An aspartate on a short loop, flanked by helices that present a tryptophan and several other hydrophobic side chains, marks the binding site on this DUF771 domain-containing protein from Mammaliicoccus. The binder is an antibody Fv, numbered sequentially along each chain. Every structure and every effect on binding described here is computed rather than measured.

Target sequence: MQQQLNATINIPSEFILITKVEYEQLLNNHNEGKFISLKELANHLDCSPQWLKENILFNPRYKNDLKEFVHYPSSSGEKYHIHQKRAYEYFDKHSISIFDRKNK

Starting design: VH: EVQLVQSGAEVKKPGSSVKVSCKASGGTFSYNIFSWVRQAPGQGLEWMGVIFLSLGFINYAQKFQGRVTITADESTSTAYMELSSLRSEDTAVYYCARVSRIQFYFRSWGQGTLVTVSS VL: NFMLTQPHSVSESPGKTVTISCTRSSGSIERNKVQWYQQRPGSAPTTVIYEDKNRPSGVPDRFSGSIDSSSNSASLTISGLKTEDEADYYCQSFDTSLFIFVFGGGTKLTVL

In silico complex, binder last:
């Protein structure tokens, strides 16, 4: 037979009580980094959002790479969600090859 | 939008060095690409070199190789161009410019720094 | 290692159209994108055309750029000329294989 003890525990105002699941979700969001908009990425790359869509985001050549960090809107009016760190690293590595006009 | 403010005009003697500063405001400094371009009186634009900060990559025009040094200081958000062994032919306005990250054109220009080399 | 050659000067009357050429010395003009900069006296350059034909925000649509593969050249065309268009104009390309920036010699536009 297991005995049970009831106690009142006061949580100081500088603390909050959250579940382990909530804590893990916060930790994952913090560790995965920030998501940015299409406008924010375009501003970082020094281009217009329209240029970025036409030349990069809708270009089949980059689709498999971009799927790793770009969440495309599924319907009209939805916004892009782009993993900032992964996008910045990707364009650091690939900006010259992306810029290079079709060479042979 | 990144703004570029350059250091003031300088008068130098032949054989000395000059170091021109270019302070950037706005954006994230470490992702900038800075280029230096000069213009002698009555002459055209002449590319000197480029620094790609996030990659630590620097390239110089062959004409200036060995005399030009391009550096940057992230703590002050400032790019620098140093030209050594100055000659009278080095009298020019020196521009810093920010190169577009993905389109690779000179998107923003500093106001220019006049360097006069005379005895 | 290529050069970009521009005429030294061009002139035309207000309201008319002028074309400034930029001829590439070696390799195809189509290989590397062409930019155009305007420089008024005493001022830093500003971009009027990038990537052959695109205008930055604030540049009037009377400025246009084009490429002619047969003459291996780029052109800046300014229609409806205004006296404020009087400036020096530079073409420029970025050589992606050598990572160097190449400027044309510049063209002085006079609006008579």

In the starting model, the target's loop aspartate, Asp46, meets heavy-chain Arg98, Ser100, Arg101 and Arg107, all in CDR-H3. Heavy-chain Ile102 and Phe104 lie against a hydrophobic surface that includes target Leu45, Trp51, Ile96 and Phe99, and the light chain adds contacts around target Trp51, Phe99 and Asp100. Each mutant is made from the current lead and compared with it, beginning with this design.

Predicted engagement of the target by the heavy-chain p.Tyr31Asp mutant wanes sharply. The CDR-H1 tyrosine rests against target His44 and Tyr88, whereas the mutant cannot be placed reliably on the target. A plausible reading is that aspartate both gives up ring packing and brings a negative charge near target Asp92.

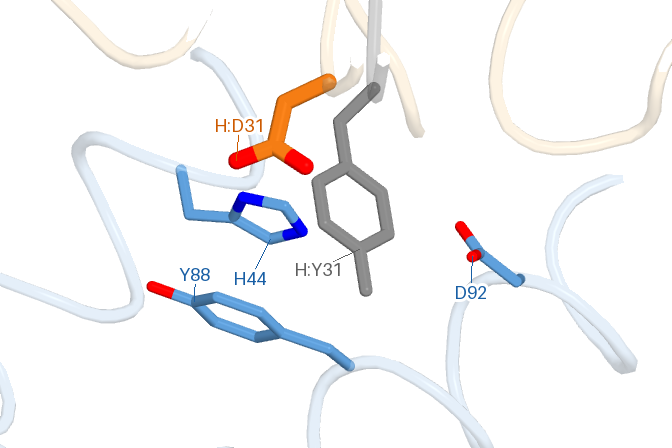
Heavy-chain p.Tyr31Asp, with the old side chain in gray, the new one in orange, and target His44, Tyr88 and Asp92 in blue. Throughout, dashed lines are the polar contacts of just the one model drawn; the discussion ignores those that don't recur across predictions.

The computed binding verdict on light-chain p.Arg31His is steady. The CDR-L1 arginine only grazes target Asn103 and Lys104, and histidine is just as loosely associated with target Asp100. Elsewhere, light-chain Thr96 gains packing against target Ile96, and heavy-chain Ser100 loses its hydrogen bond to the target backbone. The position appears peripheral, and the current lead keeps arginine.

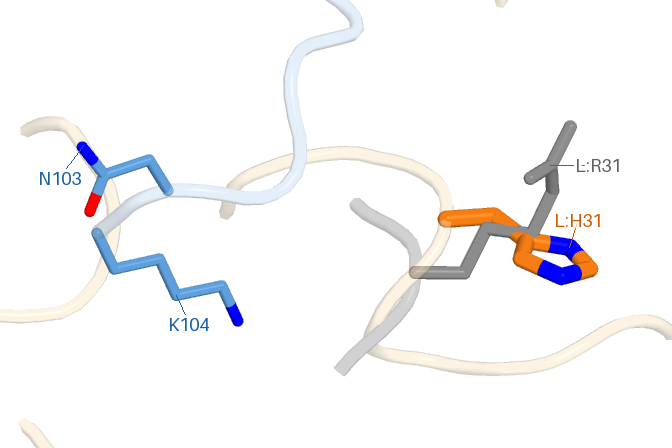
Light-chain p.Arg31His beside target Asn103 and Lys104.

Heavy-chain p.Ser54Tyr/p.Gln103Met gives a far worse predicted binder. In the current lead, Ser54 of CDR-H2 lies at the edge of target Asp92, and Gln103 of CDR-H3 leans on target Trp51. No dependable model of the mutant complex emerges, so crowding by the tyrosine cannot be told apart from loss of the glutamine.

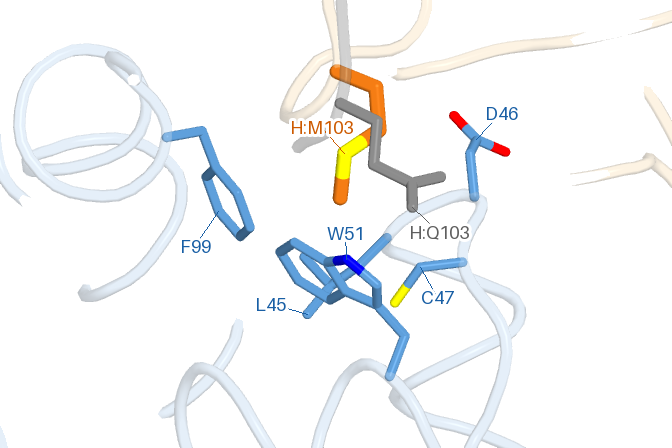
Heavy-chain p.Gln103Met with target Leu45, Asp46, Cys47, Trp51 and Phe99.

If the binder acquires heavy-chain p.Phe104Leu, the complex is expected to be about as stable as before. Phenylalanine spans target Ser95, Ile96 and Phe99, while the smaller leucine reaches only Phe99. Light-chain Phe94 and heavy-chain Ser100 also lose contacts. A hydrophobic side chain against target Phe99 may be enough in this setting, but the substitution is not carried forward.

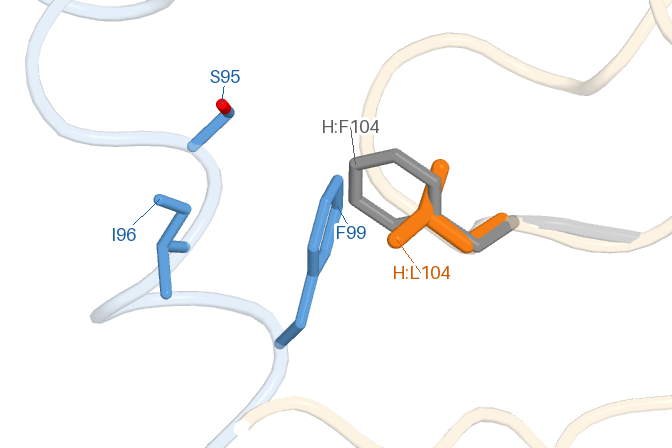
Heavy-chain p.Phe104Leu against target Ser95, Ile96 and Phe99.

With heavy-chain p.Arg98Ser/light-chain p.Arg31Lys, modelled engagement of the target falls steeply. Serine cannot replace the salt bridge from heavy-chain Arg98 to target Asp46, and the mutant has no trustworthy bound structure. The light-chain substitution conserves charge at a position that already tolerates histidine, so the missing salt bridge is the likelier cause, though the pair does not isolate it.

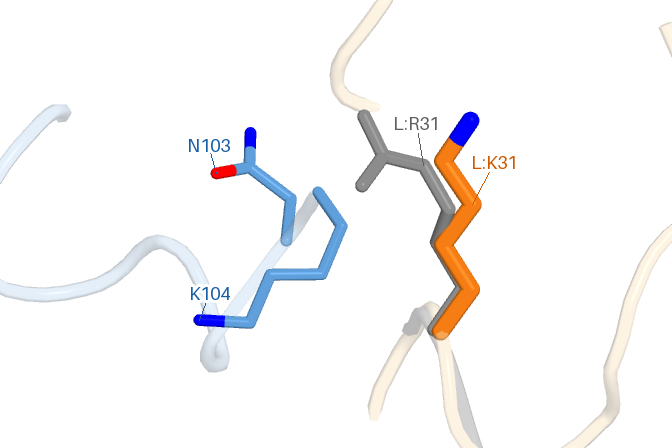
Light-chain p.Arg31Lys, laid onto the earlier design's pose, near target Asn103 and Lys104.

For heavy-chain p.Ser100Ala, the verdict is improved predicted binding. Serine donates a hydrogen bond to the backbone of target Asp46, and alanine simply packs against that residue. Next door, heavy-chain Arg101 gains a hydrogen bond to target His44, while heavy-chain Ile102 loses touch with target Phe91. The serine's bond perhaps does not repay the cost of stripping water from its hydroxyl. This mutant becomes the current lead.

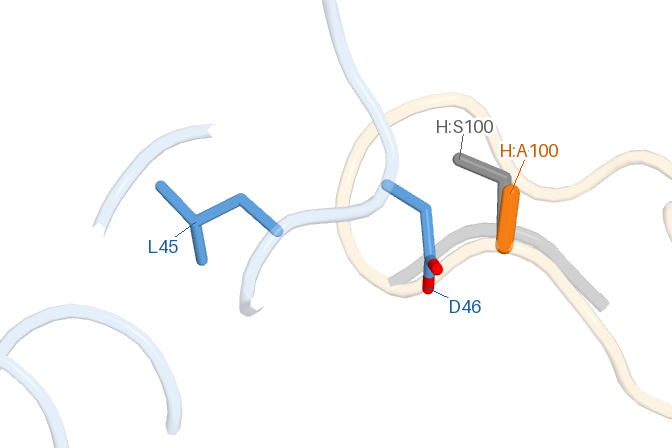
Heavy-chain p.Ser100Ala next to target Leu45 and Asp46.

Heavy-chain p.Phe52Lys makes a better binder in the prediction. The CDR-H2 phenylalanine merely brushes target Asp92 and Ser95, but lysine forms a salt bridge with Asp92. Heavy-chain Arg101 gives up its own bridge to that aspartate and bonds to the backbone of target His44, and heavy-chain Tyr31 adds packing on Asp92. An underused ring thus seems to give way to a well-placed countercharge. Lys52 joins Ala100 in the current lead.

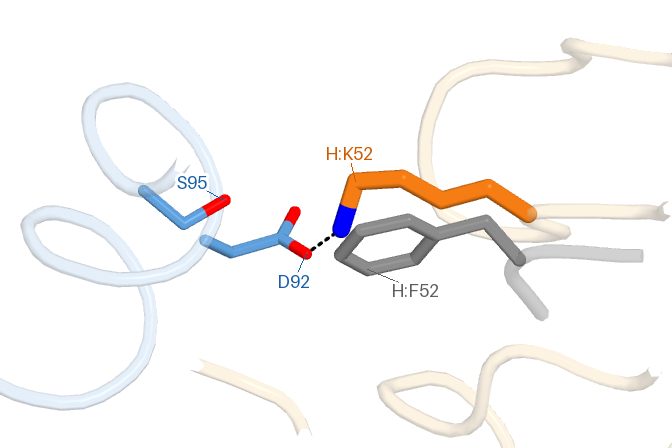
Heavy-chain p.Phe52Lys with target Asp92 and Ser95.

Assuming the binder takes on heavy-chain p.Phe57Ile/p.Arg107Ile, the complex is predicted to be more stable. In CDR-H2, Phe57 has no lasting contact, and isoleucine just reaches target Ile96. At position 107, isoleucine keeps the packing against target Asp46 but gives up arginine's salt bridge and hydrogen bond. Heavy-chain Ile102 gains target Ile56, while light-chain Phe94 loses target Ile96. A second arginine at Asp46 may be dispensable, but neither substitution can be credited alone. Both pass into the current lead.

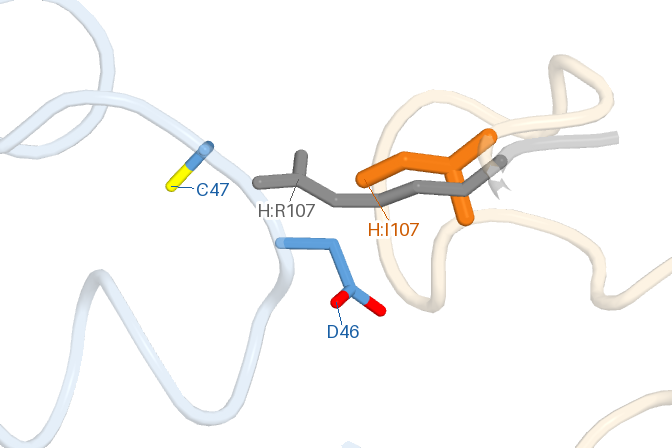
Heavy-chain p.Arg107Ile beside target Asp46 and Cys47.

Computed engagement by the heavy-chain p.Tyr31Asn/light-chain p.Glu30Gly mutant persists essentially unchanged. Asparagine keeps the contact with target Asp92 but loses His44 and Tyr88, and glycine removes only a faint CDR-L1 contact with target Asn103. New interactions, from heavy-chain Thr28 to target His44 and heavy-chain Arg101 to target Asp46, may compensate. The ring at heavy-chain position 31 therefore looks replaceable in this background, although the current lead stays as it is.

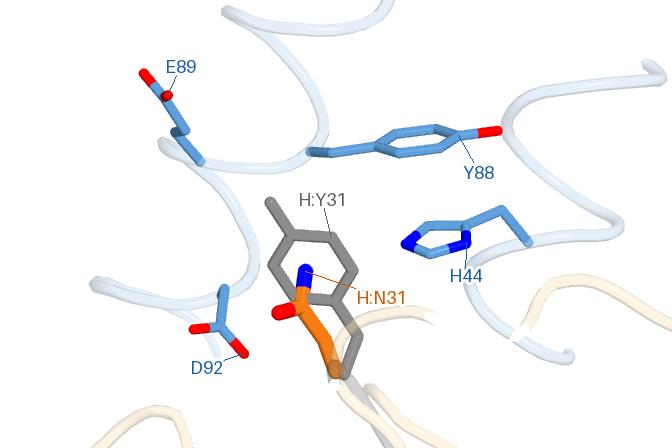
Heavy-chain p.Tyr31Asn with target His44, Tyr88, Glu89 and Asp92.

The verdict on heavy-chain p.Arg98Tyr is that predicted binding worsens. Tyrosine still reaches target Asp46, packing against it and donating a hydrogen bond, but the salt bridge is gone, and heavy-chain Ile102 slips away from target Ile56. Together with the earlier serine mutant, this suggests that the position needs a positive charge and that a neutral donor falls short.

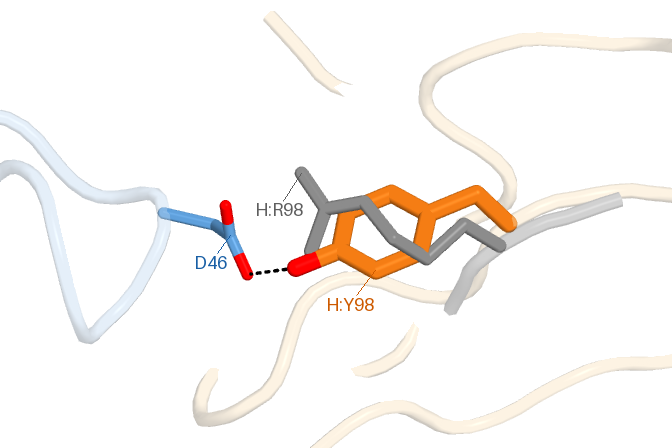
Heavy-chain p.Arg98Tyr facing target Asp46.

Heavy-chain p.Tyr31Trp/p.Phe104Leu yields a worse binder as modelled. Tryptophan keeps all of tyrosine's partners and adds target Glu89, while leucine again lets go of target Ser95 and Ile96. The hydrogen bond from heavy-chain Arg101 to target His44 also disappears. Leucine alone is neutral in the starting design, which casts suspicion on the bulky tryptophan, but the background has changed and either could contribute.

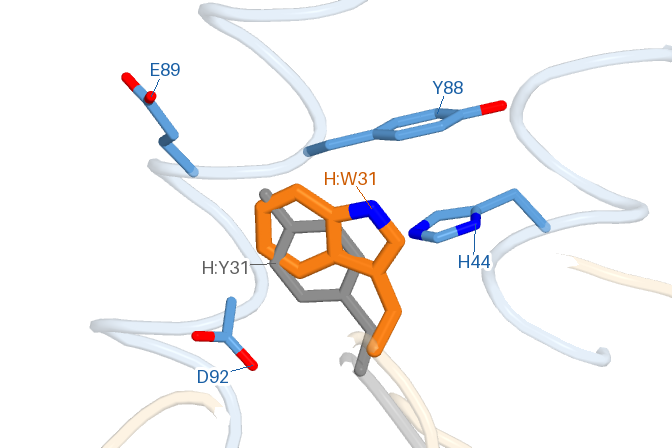
Heavy-chain p.Tyr31Trp among target His44, Tyr88, Glu89 and Asp92.

Should the binder acquire heavy-chain p.Ile57Tyr/p.Ile107Pro, the complex is expected to be less stable. Tyrosine finds no consistent partner, and proline packs against target Asp46 as isoleucine does. Nearby, however, heavy-chain Arg101 loses contacts with target His44, Leu45 and Asp46, while heavy-chain Gln103 and Tyr105 form new bonds to the target backbone. Proline's constrained backbone may be reshaping CDR-H3, though its effect is not separated from the tyrosine's.

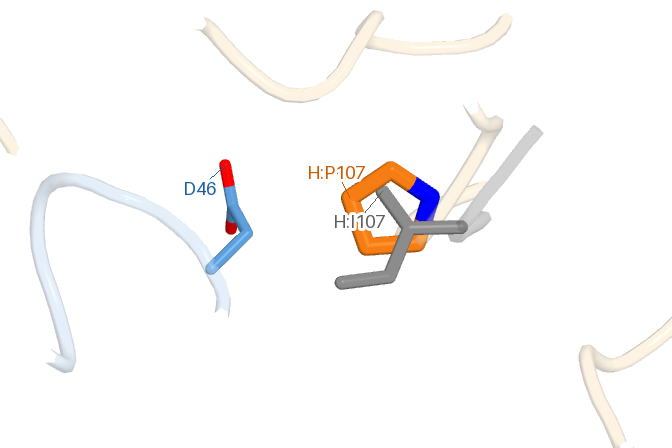
Heavy-chain p.Ile107Pro next to target Asp46.

Predicted engagement of the target by the heavy-chain p.Ile57Leu mutant holds about level. Both isomers only skim target Ile96. Heavy-chain Lys52 picks up packing on that residue and a hydrogen bond to the backbone of target Asp92, with no clear net benefit. Side-chain branching seems to matter little at this edge of the interface, and isoleucine stays.

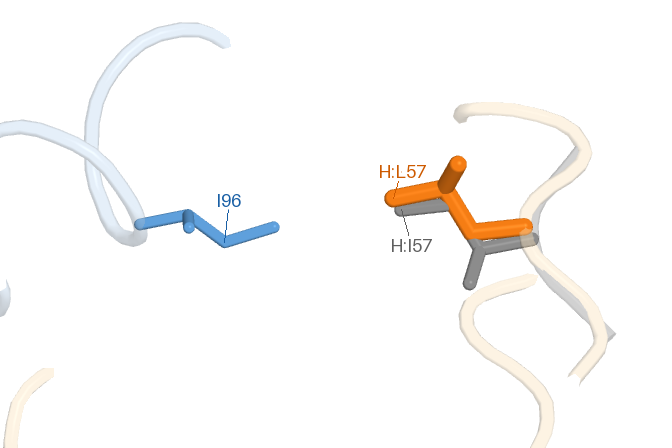
Heavy-chain p.Ile57Leu near target Ile96.

For heavy-chain p.Lys52Asn, the computed verdict is much weaker binding. Shorter and uncharged, asparagine loses the salt bridge to target Asp92 and makes no stable contact in its place. Heavy-chain Ile102 trades target Cys47 and Ile56 for Phe91, and light-chain Lys33 comes close to the like charge of the target's own Arg101. As with the phenylalanine comparison, the inference is that Asp92 favors a long, positively charged partner.

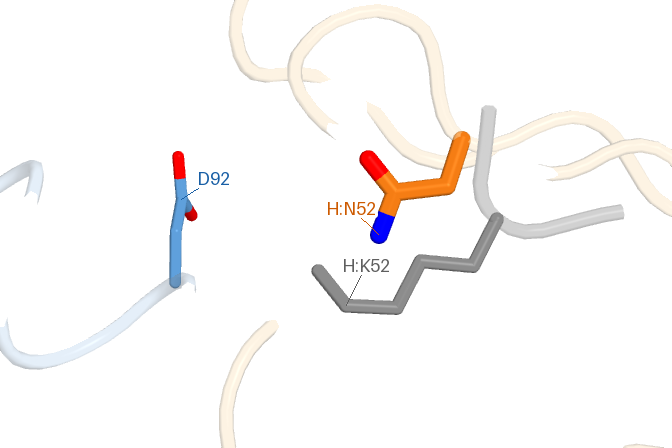
Heavy-chain p.Lys52Asn facing target Asp92.

Heavy-chain p.Arg101Thr is predicted to make a poorer binder. Threonine preserves much of arginine's hold on the target backbone and on Leu45, and even adds a hydrogen bond to Asp46. It loses the packing and the side-chain hydrogen bond at target His44, however, and neighboring heavy-chain Ile102 again exchanges target Cys47 and Ile56 for Phe91. Arginine's reach probably helps both to cover the histidine and to seat the loop.

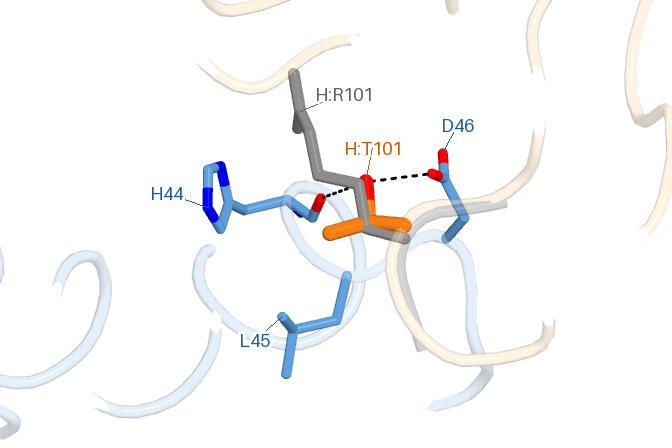
Heavy-chain p.Arg101Thr with target His44, Leu45 and Asp46.

Once the binder carries heavy-chain p.Ile102Leu, the modelled complex is less stable. Isoleucine nestles among target Leu45, Cys47, Trp51, Ile56, Ser95 and Ile98, and its backbone hydrogen-bonds to that of Leu45. Leucine gains target Phe91 but loses Cys47, Ile56, Ile98 and the backbone bond. Since the two are alike in size and hydrophobicity, this pocket appears to select for shape.

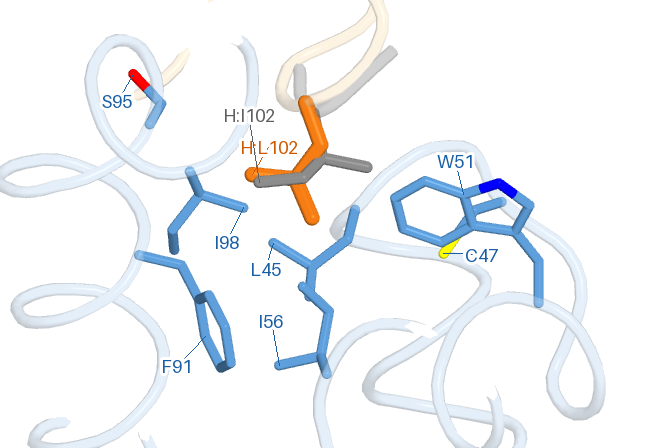
Heavy-chain p.Ile102Leu amid target Leu45, Cys47, Trp51, Ile56, Phe91, Ser95 and Ile98.

Engagement by the heavy-chain p.Leu55Trp/light-chain p.Phe94Ile mutant is predicted to remain much the same. In CDR-H2, tryptophan turns leucine's glancing contacts into packing on target Ile96 and a hydrogen bond to the backbone of target Asp92. In CDR-L3, isoleucine still meets target Phe99. Losses elsewhere may cancel the gains, as light-chain Phe99 leaves target Ile96 and heavy-chain Ile102 leaves target Cys47 and Ile56. Neither substitution is kept.

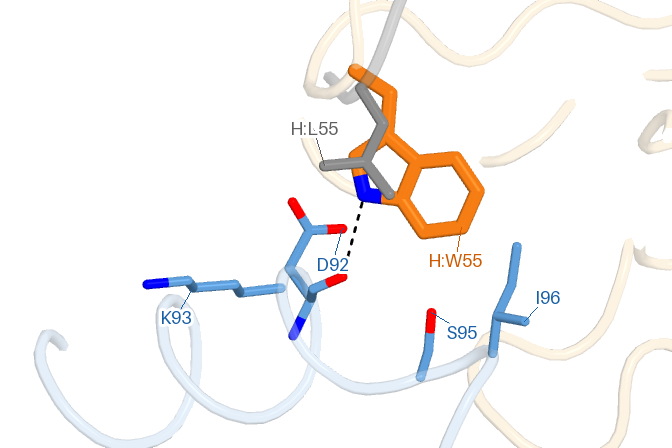
Heavy-chain p.Leu55Trp beside target Asp92, Lys93, Ser95 and Ile96.

The best design overall carries heavy-chain p.Phe52Lys/p.Phe57Ile/p.Ser100Ala/p.Arg107Ile with an unchanged light chain. Its interface is modelled with confidence, and it is predicted to bind far better than the starting design.

Final design: VH: EVQLVQSGAEVKKPGSSVKVSCKASGGTFSYNIFSWVRQAPGQGLEWMGVIKLSLGIINYAQKFQGRVTITADESTSTAYMELSSLRSEDTAVYYCARVARIQFYFISWGQGTLVTVSS VL: NFMLTQPHSVSESPGKTVTISCTRSSGSIERNKVQWYQQRPGSAPTTVIYEDKNRPSGVPDRFSGSIDSSSNSASLTISGLKTEDEADYYCQSFDTSLFIFVFGGGTKLTVL

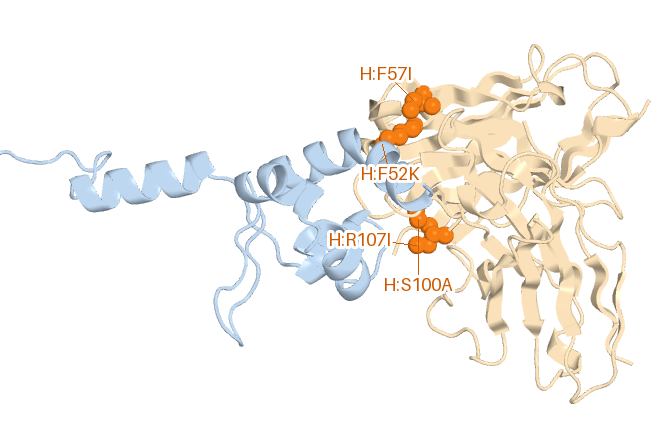
The whole final complex, with the target in pale blue, the binder in pale orange and the side chains that differ from the start as orange spheres.

Against this target, the predictions favor a positive partner for each of two aspartates: heavy-chain Arg98 for target Asp46, and heavy-chain Lys52 for target Asp92. They also favor a long arginine at heavy-chain position 101, lying along target His44 and Leu45, and isoleucine at position 102 in the hydrophobic pocket beside target Trp51. Other contacts with Asp46 can be nonpolar, with alanine preferred to serine at heavy-chain position 100 and isoleucine favored at 107, at least when paired with isoleucine at 57. Heavy-chain Phe104 and CDR-L3 cover target Ile96 and Phe99, where there seems to be some latitude among hydrophobic side chains.

The models argue against neutralizing either salt bridge, shortening heavy-chain Arg101, changing the branching of heavy-chain Ile102 or placing aspartate at heavy-chain position 31. Heavy-chain Trp31, Tyr54, Tyr57, Met103 and Pro107 deserve caution, although each appears only in a double mutant. Extra contacts at the rim bring no predicted gain when CDR-H3 loses part of its fit at the center.